How do you grip a surface where arginines and histidines sit among aromatic rings and acidic side chains? Charged groups give up water reluctantly, so a binder has to replace that water with suitable partners while still fitting the greasy patches between them. Our target is a bacterial DUF952 domain-containing protein, and our binder is a nanobody. Every structure and binding outcome here is a computed prediction, with no assay behind it.

The target: MSRVYKILTRAEWEAARAAGRFEGSAVDRQDGFIHFSTAAQAQETARRHFAGQADLVVLEIEADDLGPGLKFEPSRGGDLFPHLYGPLDVAHVRAVTDAPPDADGVPQTGLSA

The starting nanobody: QVQLVESGGGLVQSGDSLRLSCTASGRIEDFSYIGWYRQAPGKRRELVADIIRGDIIYYADSVKGRFTISRDNTKDTVYLQMNSLKPEDTAVYYCNADYRSRTSDYWGKGTQVTVSS

This is the structural model for those sequences.
Amino acid sequence: MSRVYKILTRAEWEAARAAGRFEGSAVDRQDGFIHFSTAAQAQETARRHFAGQADLVVLEIEADDLGPGLKFEPSRGGDLFPHLYGPLDVAHVRAVTDAPPDADGVPQTGLSA
Amino acid sequence: QVQLVESGGGLVQSGDSLRLSCTASGRIEDFSYIGWYRQAPGKRRELVADIIRGDIIYYADSVKGRFTISRDNTKDTVYLQMNSLKPEDTAVYYCNADYRSRTSDYWGKGTQVTVSS
Repeated sequence: MSRVYKILTRAEWEAARAAGRFEGSAVDRQDGFIHFSTAAQAQETARRHFAGQADLVVLEIEADDLGPGLKFEPSRGGDLFPHLYGPLDVAHVRAVTDAPPDADGVPQTGLSA
Repeated sequence: QVQLVESGGGLVQSGDSLRLSCTASGRIEDFSYIGWYRQAPGKRRELVADIIRGDIIYYADSVKGRFTISRDNTKDTVYLQMNSLKPEDTAVYYCNADYRSRTSDYWGKGTQVTVSS
């Protein structure tokens, strides 16, 4: 069983909790699927795409709970990244963790390869 | 479609300097990530240096103090200044960038750097 992770702002997460589902960040809606990371991918995603942003959280979800809409597709470096075609039901979120920035402003997810 | 074109590679001797350029067909200030990688024959591609949003710069330990990454947004170009070159720096050097989205990244075709003893 594998876990997948979503980095987003706390504001986005709180709005999703109130709505019962997460429809995606702006880039997710533009791309047509919600971007996730594996544990090995999450910290580099935070560094590349979230540096300088504050008040970030990481959602932890069991991949099997997302059903057939979750696809592992080539992306950064040709590696397979989890993409969810459809909204995330917030009931599937197993944990929410802060990703505080380090001294350089890089959010620290606590996840590693 | 964004294209990345590397230039500035060549054959040099140990101790020499080279400056690599990576020119984008789009605006480099719109990228969240631009990095230089290298791949020596029979080895995995490795990160050399990169710049992320906010001009946060990383260097691999093997090149710290010898290489400098910089960018010129007016020319849509990222540079890798390589000083005190060693034979171990011999590789194909690739430019890699993420542009406004995490859907896919972009790679150049590479430029060969060969450092002889």

Numbering runs sequentially along each chain, without an antibody scheme. At the start, the binder's D50 and D98 form salt bridges with target R47 and R48, respectively. Its S32 and D98 hydrogen-bond to target H49, and its CDR3 loop runs alongside target S75 to G77. Each design mutates the best design so far and is compared with it.

We begin with I56M in CDR2, which is predicted to be tolerated, with little change. Isoleucine rests against target D104, whereas methionine reaches target A51 and G105. Hydrogen bonds come and go elsewhere, so the changes may simply cancel. We keep the starting design.

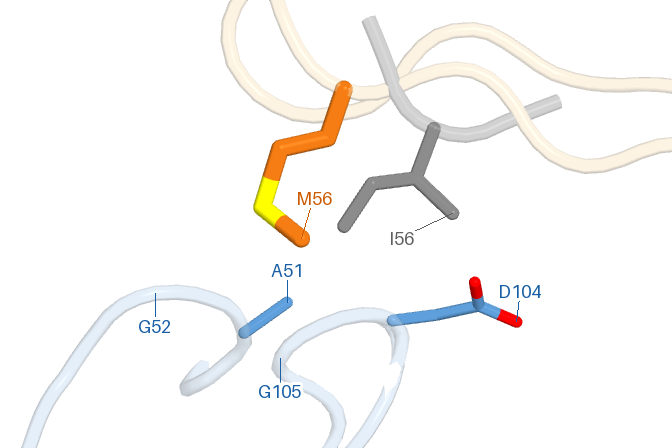
I56M near target A51, D104 and G105, with the old side chain gray, the new one orange and target residues blue. Dashes in these pictures mark polar contacts in a single prediction; some don't hold up in repeat predictions, and the text doesn't count them.

S32Y/D98Y, spanning CDR1 and CDR3, is computed to be strongly unfavorable. It replaces the side chains that hydrogen-bond to target H49 and removes the acid paired with target R48. The model cannot place this binder reliably, so lost pairing and added bulk are only suspects.

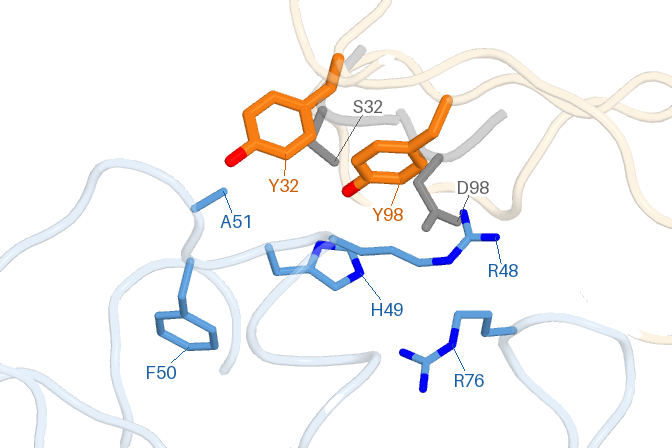
S32Y/D98Y near target R48, H49 and R76.

With R102N in CDR3, the modelled interaction stays about the same. Arginine lies against target H35 and H49, near the like charge of K6. Asparagine sheds that charge and hydrogen-bonds to target H49 and R76, but gives up the H35 contact. It looks like an even trade, and we leave it behind.

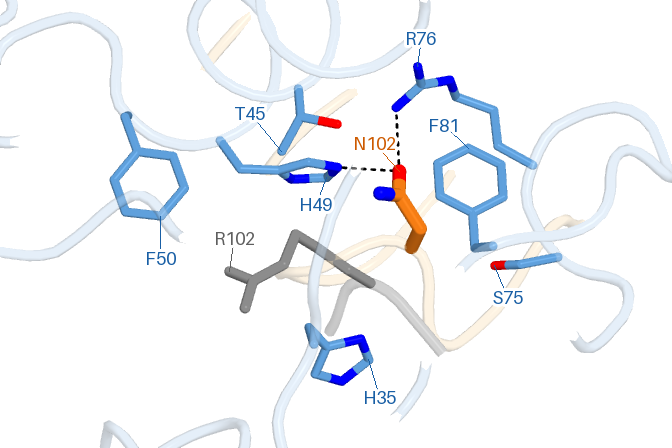
R102N near target H35, H49, S75 and R76.

I56D is expected to hurt. It puts a carboxylate where isoleucine touches the target's acidic D104. Repulsion is a reasonable guess, although no dependable bound structure emerges to show it.

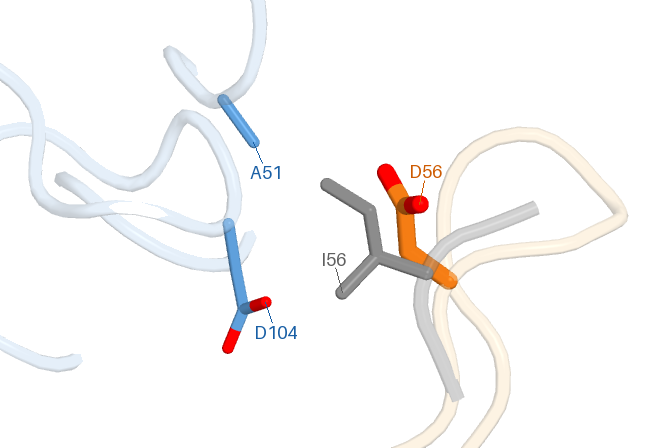
I56D near target A51 and D104.

S32D/T103V is computed to be favorable and becomes the best design so far. Aspartate retains the hydrogen bond to target H49 and sits more snugly against it. Valine, in CDR3, preserves the backbone hydrogen bond to target S75 and adds contact with D31. Either mutation could be responsible.

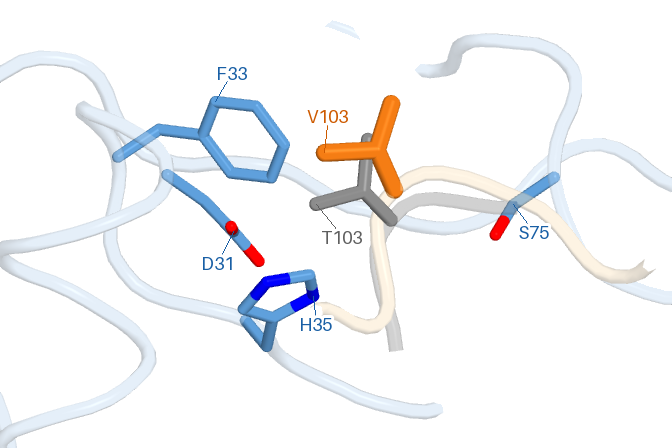
T103V near target D31, F33, H35 and S75.

With D32Y/R102Y, the modelled interaction gets weaker. The binder's Y102 finds target V27, H35 and H49, but its Y32 only grazes R48 and H49, losing the hydrogen bond that aspartate makes. Tyrosine at 32 has now appeared in both pairs that fare worse, which suggests that a small polar group suits that spot.

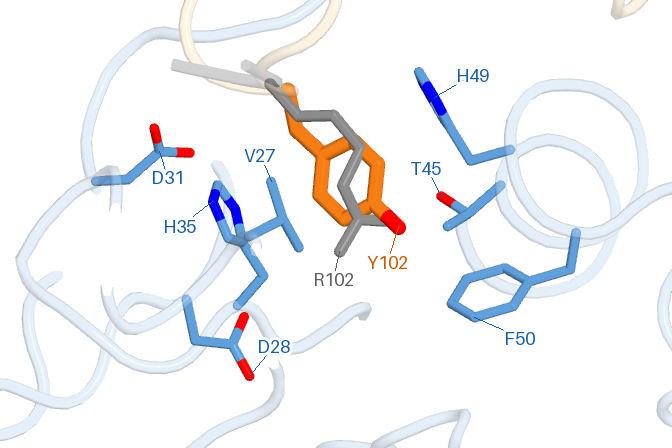
R102Y near target V27, H35 and H49.

I52V, in CDR2, is predicted to be advantageous, and we carry it forward. Isoleucine touches target R47, while the shorter valine touches both R47 and R48. Next door, the binder's R53 gains a backbone-to-backbone hydrogen bond with target R48. Trimming one carbon may let the loop settle closer, even though binder N96 loses its hydrogen bond to R48.

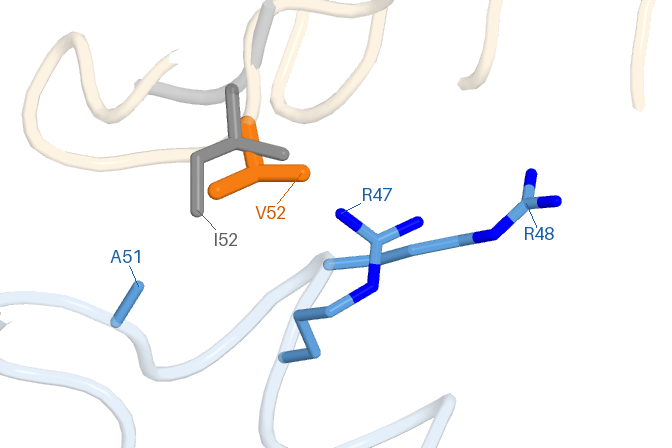
I52V near target R47, R48 and A51.

Y33D/V103Q is predicted to be severely damaging. The binder's Y33 ring lies against target R48, and its V103 against target F33. Both become more polar, plausibly sacrificing that packing, but the resulting placement is too uncertain to tell us more.

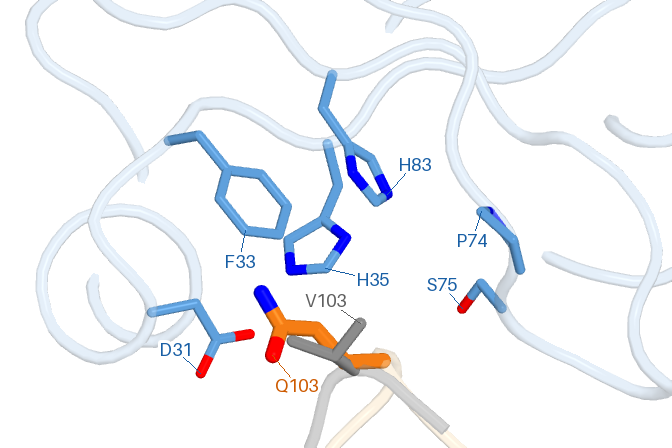
V103Q near target D31, F33, H35 and S75.

D98E/R102Y is expected to be a stronger binder and takes over as the best design so far. Glutamate maintains the salt bridge to target R48 and the hydrogen bond to H49, and its extra length reaches R76. At binder position 102, an arginine that by now only brushes target D31 gives way to a ring contacting V27, H35, T45 and H49. Both changes look useful, but this design cannot separate them.

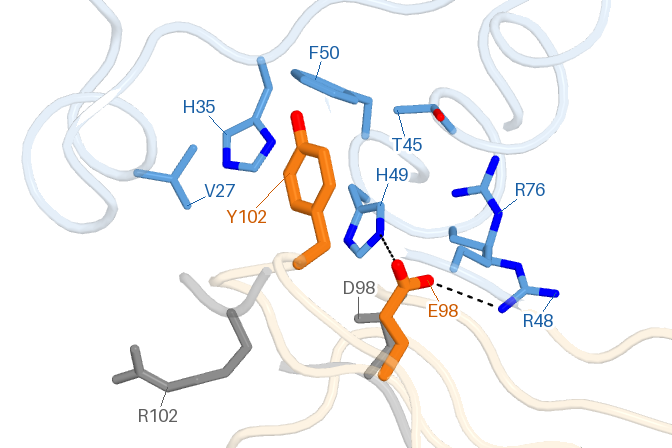
D98E/R102Y near target V27, H35, R48, H49 and R76.

D32S/V52N is computed to be highly unfavorable, and the binder's position becomes uncertain. Serine at 32 already bonds to target H49 in the starting design, so suspicion falls on asparagine, a polar amide replacing the valine that nestles against target R47 and R48. That remains an inference.

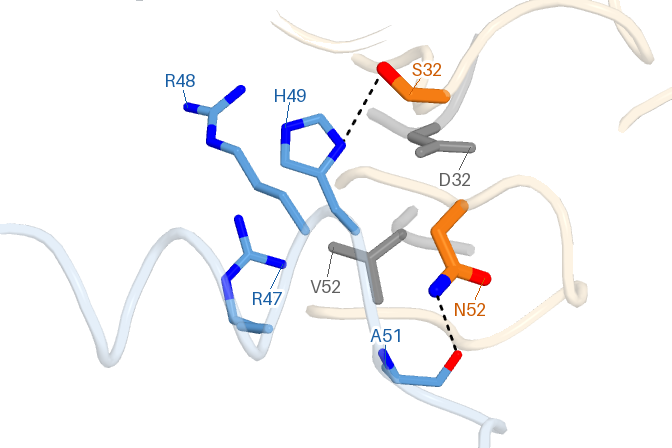
D32S/V52N near target R47, R48 and H49.

With R53M/Y58L in CDR2, the modelled interaction gets much weaker. Methionine keeps arginine's contact with target H49 and adds A51. Leucine meets target R47, D104 and V106, where tyrosine scarcely reaches R47. But the binder's D32 loses its hold on target H49, and its V52 leaves R47. The new contacts may come at the expense of more valuable ones.

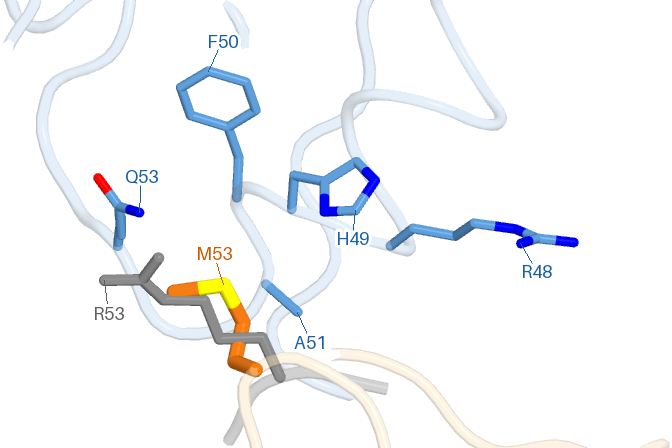
R53M near target H49, A51 and Q53.

Y99K, in CDR3, is expected to help, and we keep it. Both tyrosine and lysine make only glancing contact with target H49, so direct contacts do not explain the gain. The effect may be indirect: the binder's Y102 gains a backbone hydrogen bond to target D31, and its R53 now touches A51.

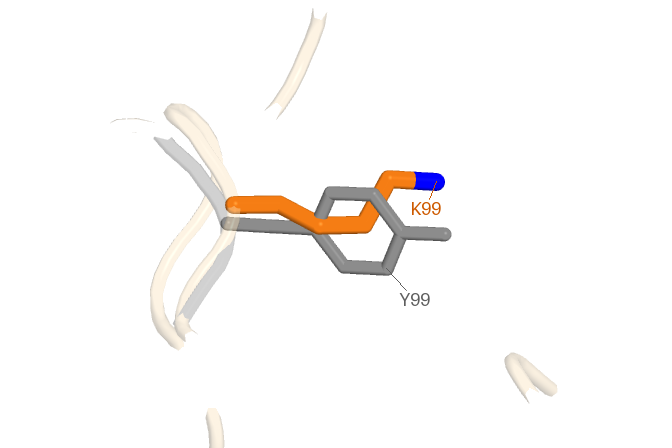
Y99K, with no target residue near enough to be drawn.

Y102R is computed to be unfavorable. Arginine preserves the backbone hydrogen bonds to target D31 and S75 and the contacts with H35 and H49, but it loses V27 and brings positive charge near K6. This single mutation supports tyrosine here, perhaps because the ring offers a broad surface without the charge.

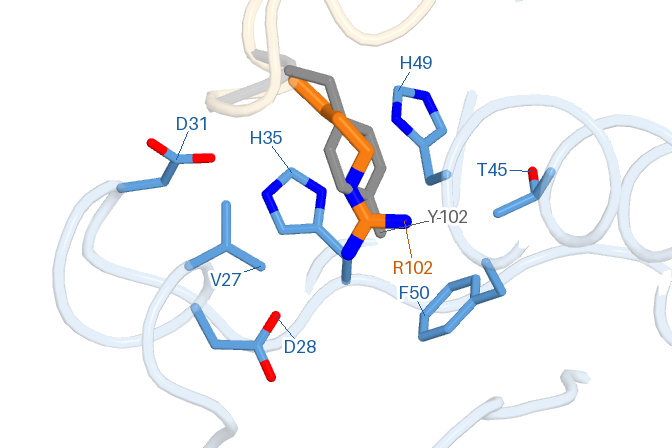
Y102R near target V27, D31, H35 and H49.

R53S/S101R is expected to hurt badly. The new serine in CDR2 hydrogen-bonds to the target backbone at R48, F50 and A51, where arginine leans on H49 and A51. In CDR3, however, the new arginine trades serine's hydrogen bond to target D31 for contact with Q30, and binder Y102 and V103 also lose their D31 contacts. Disturbing that loop may outweigh the added bonds.

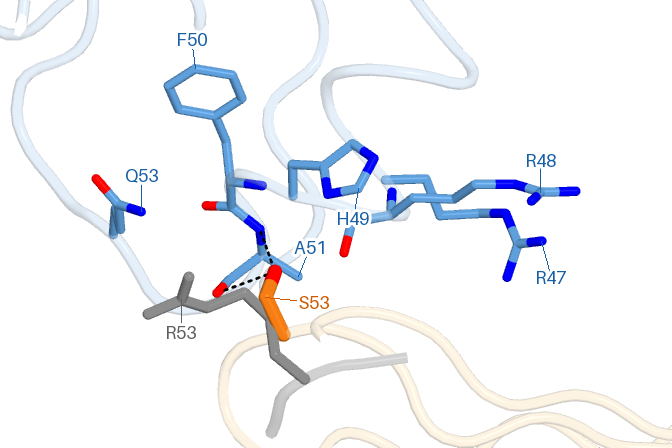
R53S near target R48, H49, F50 and A51.

I56V/D105E is expected to be a far weaker binder. Isoleucine now spans target D104, G105 and V106, while valine reaches only D104. In CDR3, glutamate reproduces aspartate's contacts with target R76 and G77, yet binder Y102 and V103 again slip from D31. Even conservative swaps can apparently disturb the fit, though we cannot say which matters more.

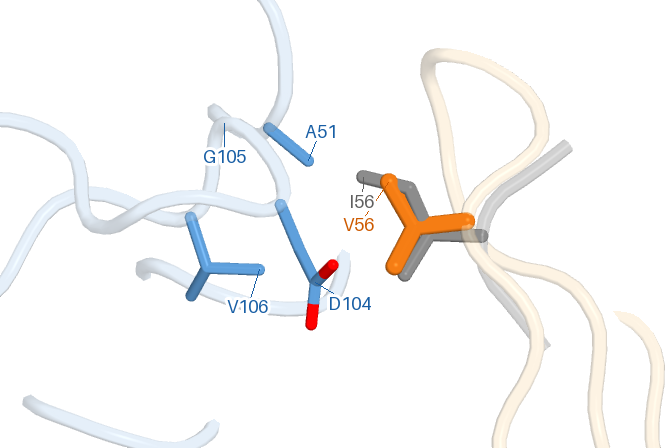
I56V near target D104, G105 and V106.

D32S/V103W is predicted to be advantageous, and we adopt it. Serine holds target H49 just as aspartate does. Valine touches target D31 and F33, whereas tryptophan reaches H35, T45, H49 and F81, and its backbone bonds to R76 in place of S75. The binder's Y102 takes up the packing against target D31 and F33. Filling that aromatic-rich area is a likely explanation, though tryptophan is never tried alone.

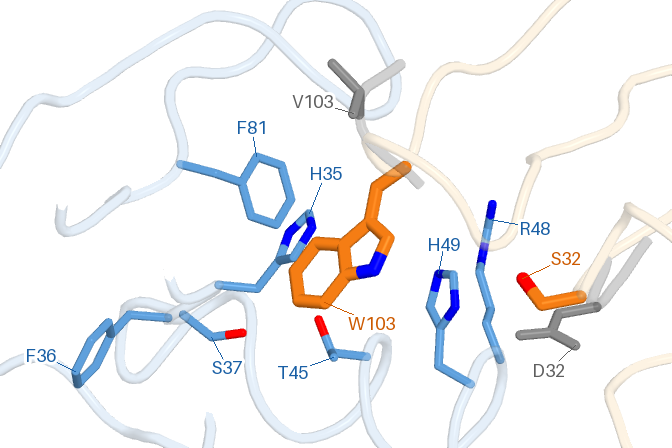
D32S/V103W near target H35, T45, H49 and F81.

This is the best design overall, with a confidently modelled interface, and it is expected to be a much stronger binder than the start. Its net mutations are I52V/D98E/Y99K/R102Y/T103W, with position 32 back at serine.

The final nanobody: QVQLVESGGGLVQSGDSLRLSCTASGRIEDFSYIGWYRQAPGKRRELVADIVRGDIIYYADSVKGRFTISRDNTKDTVYLQMNSLKPEDTAVYYCNAEKRSYWSDYWGKGTQVTVSS

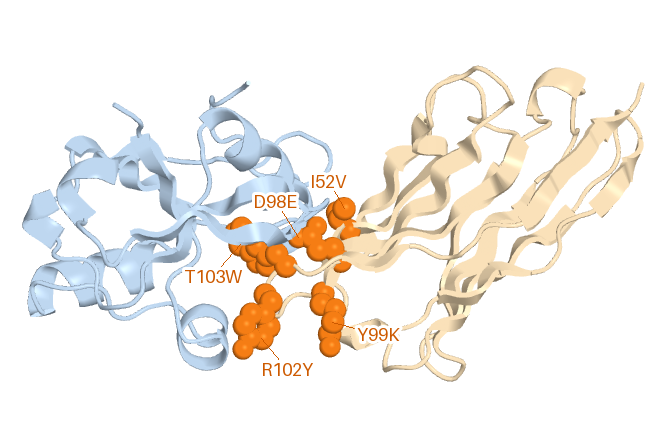
The whole final complex, with the target pale blue, the binder pale orange and side chains that differ from the start as orange spheres.

So what does this target want? The predictions favor surrounding its R47, R48 and H49 with both polar partners and close packing. On the binder, that means an acid at 50 for target R47, glutamate at 98 bridging R48 and R76, and serine or aspartate at 32 for H49. The binder's Y33, a compact valine at 52 and R53 supply the packing, with a sizeable hydrophobic side chain at 56 nearby.

In CDR3, the predictions favor S101 bonding to target D31, aromatic rings at 102 and 103 with their backbone hydrogen bonds intact, and D105 beside target R76 and G77. They also prefer lysine to tyrosine at 99, for unclear reasons. They argue against an acid at 56 and a return to arginine at 102 and, more tentatively because these come in pairs, against tyrosine at 32 or polar replacements for the packing at 33, 52 and 103. Above all, they favor new contacts that leave the hold on target H49 and D31 undisturbed.